User: Which surface of the putative pre-16S rRNA nuclease from Edwardsiella ictaluri does this antibody Fv cover?

Target: MNPRTILAFDFGTRSIGCAIGQELTGSARPLQSFKANDGVPDWQQIEKVLREWQPDLVVVGLPLNMDGSEQPLTQQARKFANRLHGRFGVQIALQDERLSTVEARAHLFAGGGYRALEKGRVDAASAALILESWFENQYR

Starting design: VH: EVQLVQSGAEVKKPGSSVKVSCKASGYTFTKYNIHWVRQAPGQGLEWIGEIFTNVPFIKYNQKFKDRATLTVDKSTSTAYMELSSLRSEDTAVYYCARDDYRTLLKYFDVWGQGTLVTVSS VL: DIQMTQSPSSVSASVGDRVTITCKASQSIYNLLAWYQQKPGKSPKLLIYKGNNLYSGVPSRFSDSGSGTDFTLTISSLQPEDFATYFCQQALSLPLTFGGGTKVEIK

Predicted complex (target, then binder):
Amino acid sequence: MNPRTILAFDFGTRSIGCAIGQELTGSARPLQSFKANDGVPDWQQIEKVLREWQPDLVVVGLPLNMDGSEQPLTQQARKFANRLHGRFGVQIALQDERLSTVEARAHLFAGGGYRALEKGRVDAASAALILESWFENQYR
Amino acid sequence: EVQLVQSGAEVKKPGSSVKVSCKASGYTFTKYNIHWVRQAPGQGLEWIGEIFTNVPFIKYNQKFKDRATLTVDKSTSTAYMELSSLRSEDTAVYYCARDDYRTLLKYFDVWGQGTLVTVSS
Amino acid sequence: DIQMTQSPSSVSASVGDRVTITCKASQSIYNLLAWYQQKPGKSPKLLIYKGNNLYSGVPSRFSDSGSGTDFTLTISSLQPEDFATYFCQQALSLPLTFGGGTKVEIK
């Protein structure tokens, strides 16, 4: 089985974070953020990242309420994922951000200590946490 | 052209801290990770940790997590490694190195010149 | 942690000789191995990564063979500038780990 290159997005209405990782190592690295206008990025910038990395799969974080209920942002994230598939033909997976946010931060702390998370989150770092959480789910 | 230039050698007493700098030039600093690796005299290489230069995202070797602090200053393209509670066994040459993001794998294509840290009473 | 065991710890050879250095991983690392050359008083330099990929500017006399747990660095015809210590490194998992090194001495 050939190990896959996986791209991940942390969707937001004003900014969309992006990260890349290799399935074999289970490690992700933050790439960049994309400015978004009401959840709509510059699709040419998205296309450029997709051409550069040619991912085998794209993971989009699914922002649920902590009780598992959906919020308006959840539907916008699904729409973003559908737009990625429709525009570029990429394979899509959704990752529940509730568990990944808590446990991925725990893994980051274990690997990077308490000082790894400074004030002010960066969308690209959040995308990397989403992707590493997705890897954790696949290897269990 | 692509260079990582480290701060000079240091002599420290047990129990103190040291902070080593690593200034990058000749490339886009925020597109590569910085790793820290040390080499005790006459010994092999030991990985300390990595820091992502574009975002606050850090991975430590578990051995060092309670004593090592990795930081970056994007405005000066400089990475820092601080090691606290120094012991004589921390005497080593400390290297910074970058990984080549194009492979998605952690290979160090550019290394700093090394900084000797000597811990003695 | 993945342990990397290199052998021999040193080798003496003449210019023109074929030199081989072995590196063994405590578990499969697929082809996720790098080789570094370090001359006395200098920082390591990348020679080979991800199997037998020569880094830019590295002479073709350097090659890697193997996969899984057993890897061999070969210098097909030793040159005077190849006097150095050589290290392997696994890139599969954190913490990244290195072999203990092999010192190549030219007679």
């Amino acid at each position: 089985m050939n190990p896959r290159t996986i791209l991940a997005f942390d969707f937001g209405t004003r900014s969309i974070g992006c990260a890349i990782g290799q399935e074999l190592t289970g490690s992700a690295r933050p790439l960049q953020s994309f400015k978004a206008n009401d959840g709509v990025p510059d699709w040419q910038q998205i296309e450029k990242v997709l051409r550069e990395w040619q991912p085998d799969l794209v993971v989009v974080g699914l922002p649920l309420n902590m009780d598992g209920s959906e919020q308006p942002l959840t539907q916008q994230a699904r729409k973003f994922a559908n737009r990625l598939h429709g525009r570029f033909g990429v394979q899509i997976a959704l990752q529940d951000e509730r568990l990944s946010t808590v446990e991925a931060r725990a893994h980051l702390f274990a690997g990077g200590g308490y000082r790894a998370l400074e004030k002010g989150r960066v969308d690209a770092a959040s995308a990397a946490l989403i992707l590493e959480s997705w890897f954790e789910n696949q290897y269990r | 052209e692509v260079q990582l230039v480290q701060s000079g050698a240091e002599v420290k007493k047990p129990g103190s801290s040291v902070k080593v700098s690593c200034k990058a030039s000749g490339y886009t600093f925020t597109k590569y990770n910085i790793h820290w690796v040390r080499q005790a005299p006459g010994q092999g290489l030991e990985w300390i940790g990595e820091i992502f230069t574009n975002v606050p995202f850090i991975k430590y070797n578990q051995k060092f997590k309670d004593r090592a602090t990795l930081t970056v200053d994007k405005s000066t393209s400089t990475a820092y490694m601080e090691l606290s509670s120094l012991r004589s066994e921390d005497t080593a040459v400390y290297y910074c190195a970058r990984d080549d993001y194009r492979t998605l794998l952690k290979y160090f294509d550019v290394w700093g010149q090394g900084t000797l840290v000597t811990v003695s009473s | 942690d993945i342990q990397m065991t290199q052998s021999p710890s040193s080798v003496s050879a003449s210019v023109g000789d074929r030199v081989t250095i072995t590196c063994k991983a405590s578990q499969s690392i697929y082809n996720l191995l790098a080789w570094y050359q370090q001359k006395p008083g200098k920082s390591p330099k990348l020679l080979i990564y991800k199997g037998n990929n020569l880094y830019s500017g590295v002479p073709s006399r350097f090659s890697d063979s193997g996969s899984g747990t057993d890897f061999t660095l070969t210098i097909s015809s030793l040159q005077p500038e190849d006097f150095a210590t050589y290290f392997c490194q696994q890139a599969l998992s954190l913490p990244l780990t290195f072999g203990g090194g092999t010192k190549v001495e030219i007679k």

Expert: The heavy chain covers the target strand carrying R29 and P30 and reaches the helices bearing W53 and E132. The light chain gathers around target loop residue L24. Antibody residues are marked heavy or light, unmarked ones are the target's, and numbering is sequential along each chain. All structures and binding effects here are computed rather than measured, and may be mistaken.

User: Heavy N54 hydrogen-bonds to the P30 and L31 backbone, heavy P56 grazes A116, heavy F57 rests on P30, A128 and L129, and heavy K59 pairs with E132. True or false: heavy N54W, P56K, F57K and K59Q together loosen predicted binding.

Expert: True, greatly. No reliable pose emerges. Giving up hydrogen bonds, aromatic packing and a salt bridge at once may be too much.

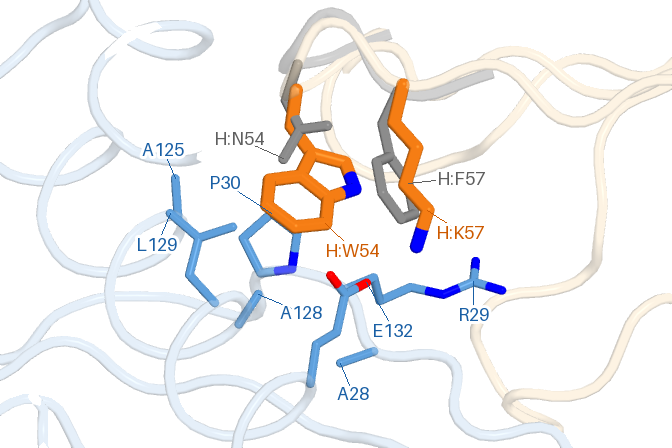
Heavy N54W and F57K near target P30 and L129, with the old binder overlaid on the new pose, old side chains gray, new ones orange and target residues blue. Dashes in these pictures mark polar contacts in a single prediction; only those that persist from model to model count as bonds in the text.

User: Choose a label for heavy N33Q, D100Q, R102M and L104Y: beneficial, detrimental or neutral. Heavy N33 and D100 skim R29, heavy R102 skims W53, and heavy L104 nestles among T5, I20, Q22 and W53.

Expert: Strongly detrimental, as predicted. The pose is uncertain, though tyrosine may be too large for the leucine's niche.

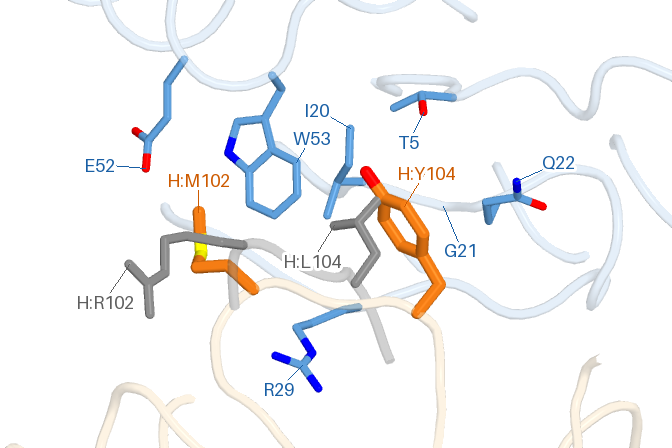
Heavy L104Y and R102M near target I20, Q22 and W53.

User: Might heavy K59Q with R102Y be expected to bind more poorly? The lysine bridges to E132, while the arginine only brushes W53.

Expert: Yes, much poorer binding is expected, with no dependable pose. Glutamine cannot balance the charge on E132, a plausible cost, but the tyrosine could also contribute.

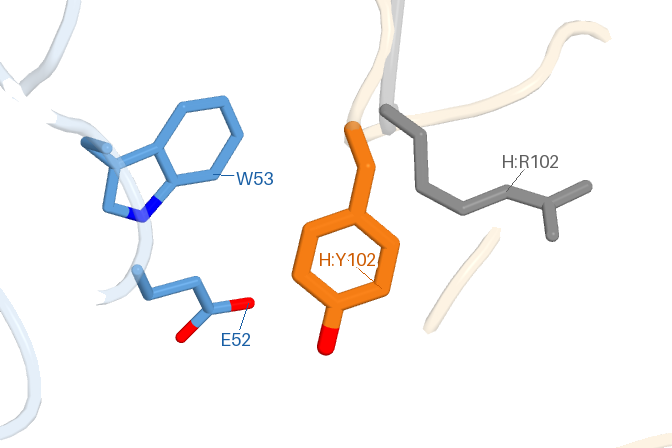
Heavy R102Y beside target E52 and W53.

User: Verdict on heavy F52R with D99E? The phenylalanine lies against R29 and P30, and the aspartate forms a salt bridge with R29.

Expert: Very detrimental in the prediction, and the antibody cannot be placed reliably. Arginine may be repelled by R29, and the longer glutamate may misalign the bridge.

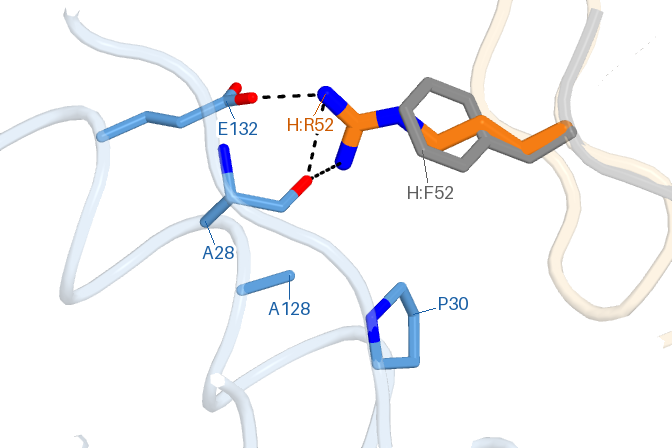
Heavy F52R near target P30 and E132, with the old binder overlaid on the new pose.

User: Heavy K59 pairs with E132, and heavy Y101 leans on R29 and W53. Do heavy K59S and Y101E weaken the predicted interaction?

Expert: Yes, the modelled interaction weakens sharply. The new contacts are unresolved, but serine cannot form the salt bridge, and glutamate seems a poor partner for the W53 ring.

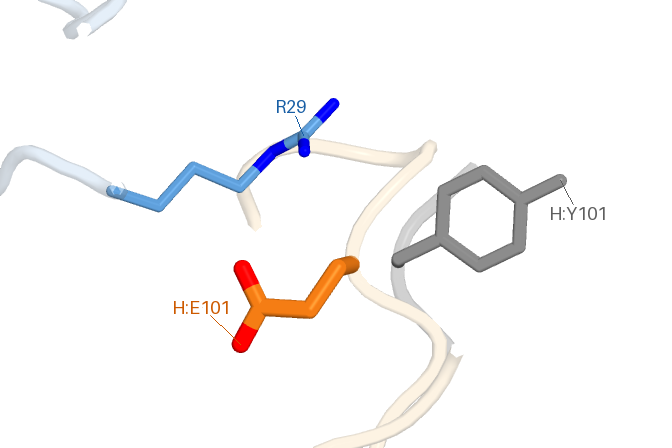
Heavy Y101E near target R29, with the old binder overlaid on the new pose.

User: True or false: heavy K59L with L104F is expected to bind less tightly. These replace the partner of E132 and the leucine beside I20, Q22 and W53.

Expert: True, predicted binding falls steeply, without a trustworthy pose. Lost charge pairing, crowding by the ring, or both could be responsible. The starting sequence remains the working design.

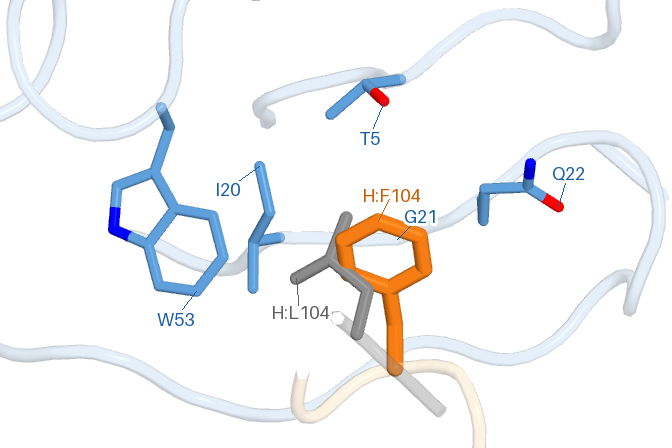
Heavy L104F among target T5, I20, Q22 and W53.

User: Which label fits heavy N33Y with Y101F? The asparagine hardly reaches R29, and the existing tyrosine contacts R29 and W53.

Expert: Beneficial, by prediction, and this mutant becomes the working design. Heavy Y33 lies against R29 and hydrogen-bonds to the A28 backbone, while heavy F101 keeps both neighbours. The added reach may outweigh the loss of heavy N54's backbone bonds and heavy L104's contact with T5, though neither substitution is tested alone.

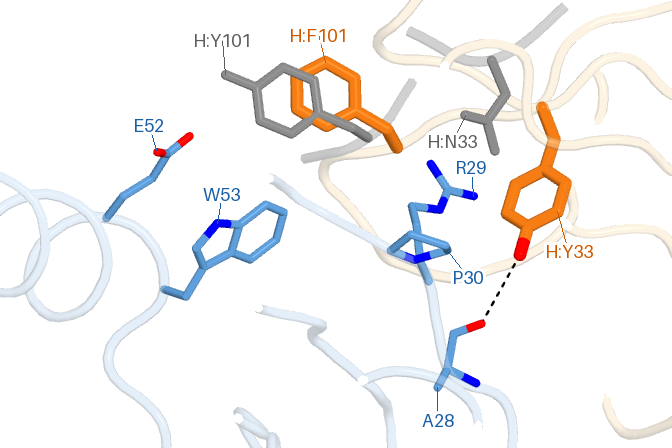
Heavy Y101F and N33Y around target A28, R29 and W53.

User: Heavy F101 now sits on R29 and W53, and light L92 on L24. Might heavy F101W with light L92F be predicted to bind more poorly?

Expert: Yes, poorer binding is expected. Light F92 still meets L24, but heavy W101 keeps only W53. Heavy F52 also leaves R29 and heavy Y33 loses its A28 bond, so the extra bulk may disturb the fit along the strand.

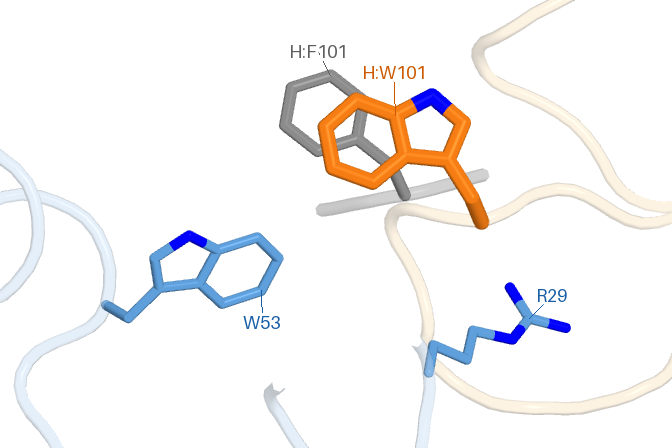
Heavy F101W with target R29 and W53.

User: Verdict on heavy F57Y with F101Y? The first ring covers P30, A128 and L129, the second R29 and W53.

Expert: Neutral as computed, so neither is kept. Heavy Y57 adds a hydrogen bond to E132, and heavy Y101 bonds to E52 but leaves R29. The new bonds may only repay the cost of taking hydroxyls out of water.

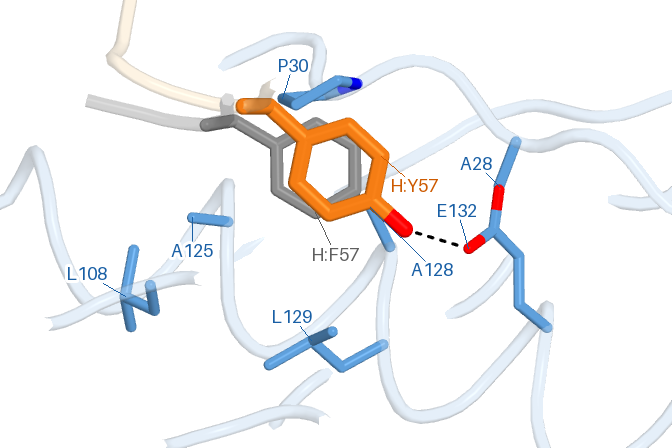
Heavy F57Y near target P30, L129 and E132.

User: Heavy Y33 contacts A28 and R29, while heavy I58 just grazes H107 and A110. Do heavy Y33E and I58W weaken the modelled interaction?

Expert: No, predicted binding is essentially unaffected, and the working design stays. In a shifted pose, heavy E33 forms a salt bridge with R29 and heavy W58 meets L108, G111 and Y114. These gains may simply offset the tyrosine's lost contacts.

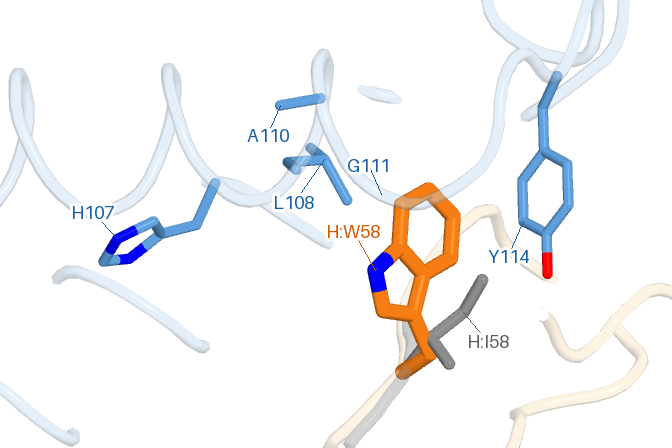
Heavy I58W near target L108, G111 and Y114.

User: True or false: heavy P56R with F101Q is predicted to bind less tightly. The proline currently rests on A116, the phenylalanine on R29 and W53.

Expert: False; computed binding is roughly equal, and the pair is not carried forward. Heavy R56 hydrogen-bonds with H107 and G111, and heavy Q101 retains R29. Heavy D99 loses its salt bridge to R29, perhaps cancelling the gains.

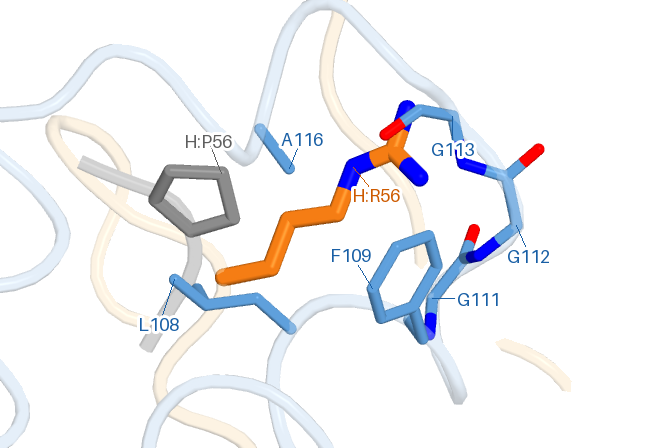
Heavy P56R near target L108, G111 and A116.

User: Choose a label for heavy F57W with F101Q, replacing the rings against P30, A128 and L129 and against R29 and W53.

Expert: Detrimental, the prediction says. Heavy W57 spreads onto L108, A125 and E132, but the pose moves, heavy Q101 makes only glancing contact, and heavy Y33 loses its A28 bond. Since the same glutamine appears in the previous, neutral mutant, tryptophan's bulk is a reasonable but unproven suspect.

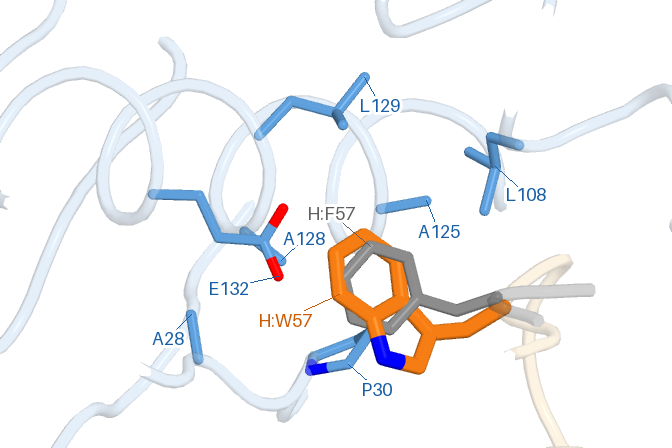
Heavy F57W among target P30, L108, A125 and L129.

User: Might heavy F52N, N54K, F101I and R102K together be expected to bind more poorly? Heavy F52 covers R29 and P30, heavy F101 covers R29 and W53, and heavy N54 and R102 merely brush L31 and W53, respectively.

Expert: No, better binding is predicted, and all four enter the working design. Heavy N52 hydrogen-bonds to the P30 backbone, and the backbones of heavy D100 and I101 bond to R29. Heavy K102 pairs with E52 and lies on W53, heavy K54 stays peripheral, and heavy Y33 gives up its A28 bond. Smaller side chains may let the loops close around the strand, but the credit belongs to the set.

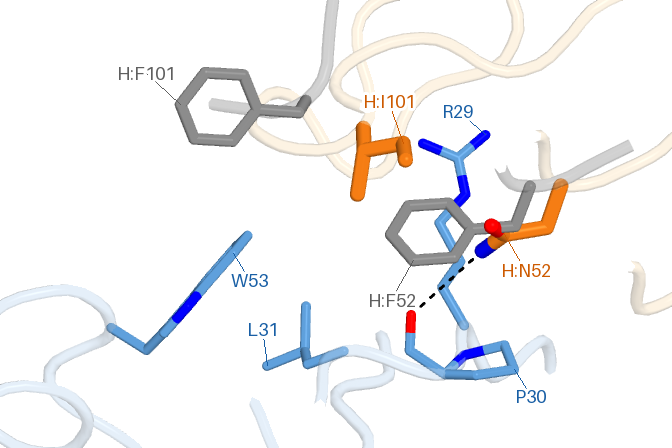
Heavy F101I and F52N around target R29, P30 and W53.

User: Verdict on heavy Y33W with V55A? The tyrosine touches R29, and the valine sits against P30 and A124.

Expert: Severely detrimental to predicted binding. Heavy W33 reaches R29 and P30, but heavy A55 loses A124, the pose shifts, and the backbone bonds to R29 disappear. Adding bulk at one site while removing it at another may tip the antibody out of position.

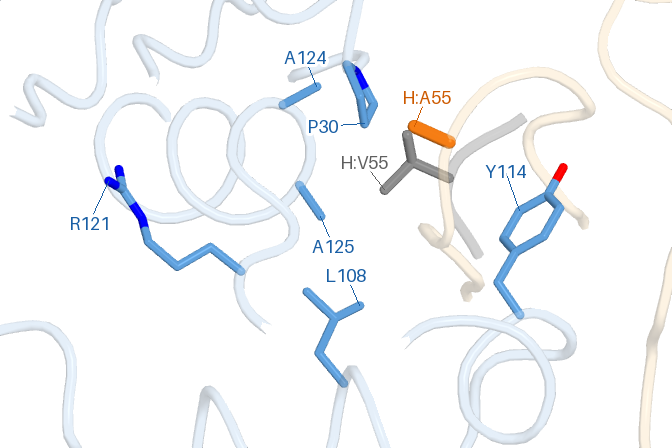
Heavy V55A near target P30, Y114 and A124.

User: Heavy N52 bonds to the P30 backbone, and heavy K102 engages E52 and W53. Do the reversions heavy N52F and K102R weaken the computed interaction?

Expert: Yes, greatly, as modelled. Heavy F52 touches P30 without the hydrogen bond, and heavy R102 keeps E52 but not W53. Heavy V55 leaves P30 and A124, and heavy D100 loses its R29 bond, so the harm may be partly indirect.

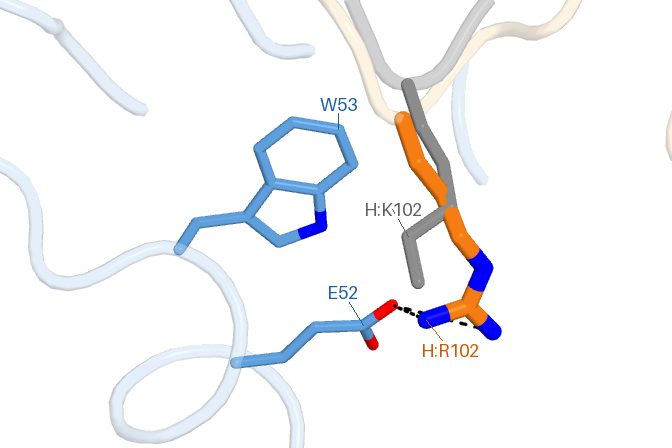
Heavy K102R beside target E52 and W53.

User: True or false: heavy V55Y with L104I is expected to bind less tightly. The valine contacts P30 and A124, the leucine I20, Q22 and W53.

Expert: True, weaker binding is predicted. Heavy Y55 gains Q32, R121 and a bond to the L31 backbone, yet heavy I104 holds only Q22. Isoleucine branches nearer the backbone and may fill that niche less well.

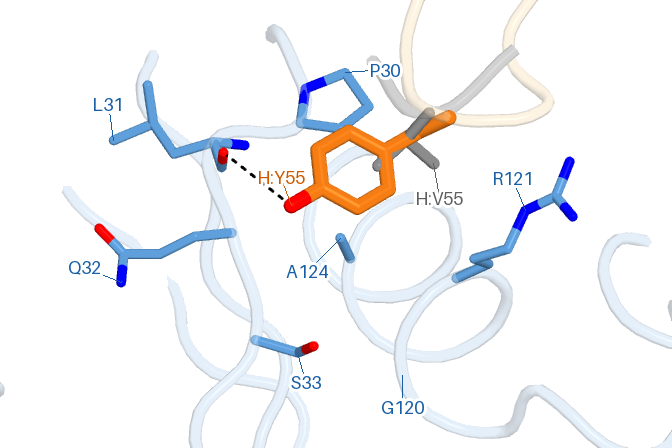
Heavy V55Y among target P30, L31, Q32 and R121.

User: Which label suits heavy V55G with K106H? The valine spans P30 and A124, and the lysine sits near the similarly charged R29.

Expert: Detrimental, by a wide predicted margin. Heavy H106 hydrogen-bonds to R29, but heavy G55 has no lasting contact, heavy F57 leaves L129, and heavy I101 loses its R29 bond. Glycine removes packing and probably loosens the loop.

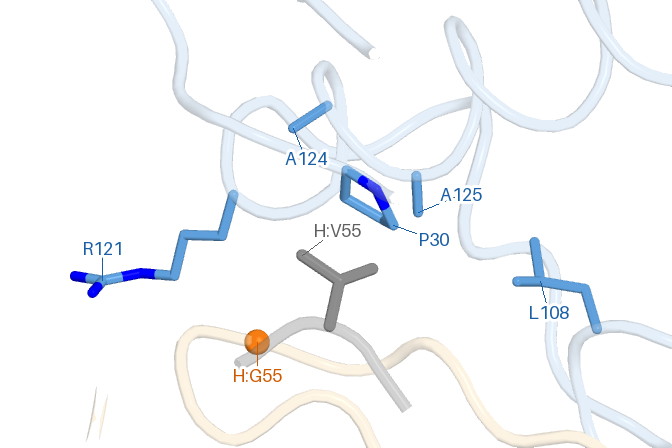
Heavy V55G near target P30 and A124.

User: Might heavy N52F and K102R, plus light Y30N and A91M, be predicted to bind more poorly? The heavy pair currently engage P30, E52 and W53; light Y30 rests on M1 and L24, and light A91 skims T25.

Expert: No, similar binding is expected, and the working design is unchanged. Heavy F52 lies on P30, while heavy R102, light N30 and light M91 scarcely meet the target. The contacts do not explain why the same heavy reversions fare so much worse alone.

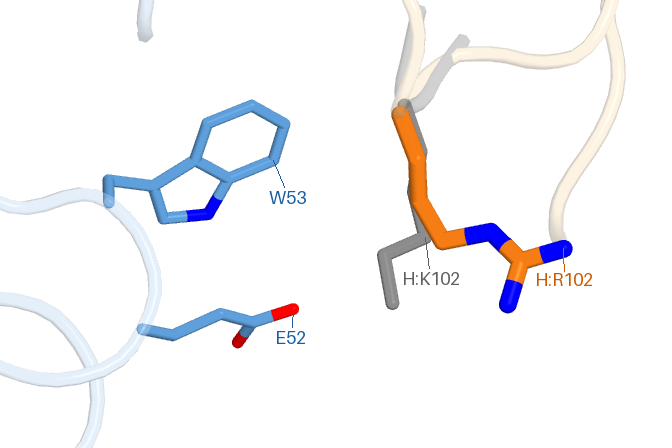
Heavy K102R with target E52 and W53.

User: Verdict on heavy Y33N with K106R? The tyrosine lies against R29, and the lysine is close to that residue's positive charge.

Expert: Beneficial in the prediction, and both are kept. Heavy N33 only grazes R29, heavy R106 hydrogen-bonds to S27 despite remaining near R29, and heavy N52 adds packing against P30. Arginine's reach may help, as may the room the tyrosine leaves; their effects cannot be separated.

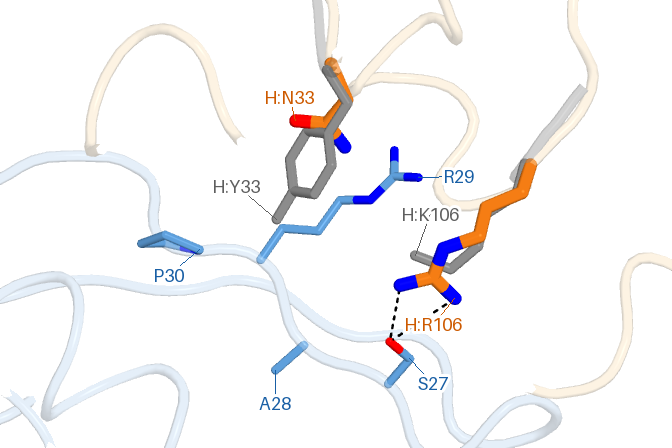
Heavy K106R and Y33N near target S27, R29 and P30.

User: Which design comes out best overall?

Expert: This last working design: VH: EVQLVQSGAEVKKPGSSVKVSCKASGYTFTKYNIHWVRQAPGQGLEWIGEINTKVPFIKYNQKFKDRATLTVDKSTSTAYMELSSLRSEDTAVYYCARDDIKTLLRYFDVWGQGTLVTVSS VL: DIQMTQSPSSVSASVGDRVTITCKASQSIYNLLAWYQQKPGKSPKLLIYKGNNLYSGVPSRFSDSGSGTDFTLTISSLQPEDFATYFCQQALSLPLTFGGGTKVEIK

It differs from the start by heavy F52N, N54K, Y101I, R102K and K106R. It is predicted to bind far better, with a confidently modelled interface.

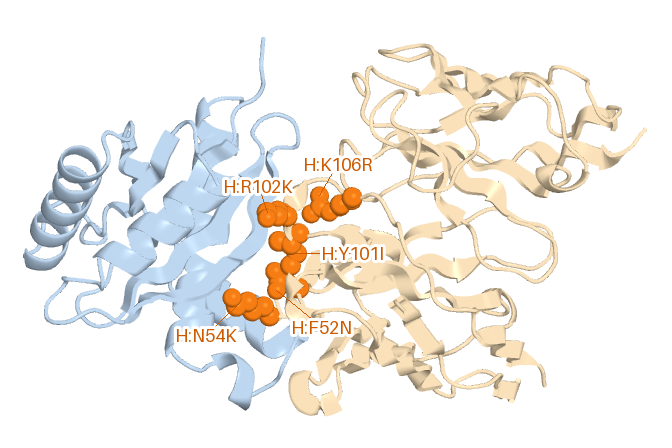
The whole final complex, with the target pale blue, the binder pale orange and side chains that differ from the start as orange spheres.

User: What does this target want from a binder?

Expert: The predictions favor a close polar fit along the strand from S27 to P30. R29 takes a salt bridge from heavy D99 and backbone bonds from heavy D100 and I101, while heavy N52 bonds to the P30 backbone and heavy R106 to S27.

Around that centre, they favor well-sized nonpolar side chains: heavy V55 against P30 and A124, heavy F57 against P30, A128 and L129, heavy L104 among I20, Q22 and W53, and light Y30, L32 and L92 around L24. Heavy K59 supplies a positive partner for E132.

Because substitutions come in groups, the cautions are inferences. The predictions disfavor removing heavy K59's charge, shrinking heavy V55, reshaping heavy L104, or placing tryptophan at heavy 33, 57 or 101. Extra contacts at the rim bring no predicted gain when the hold on R29 and P30 slips.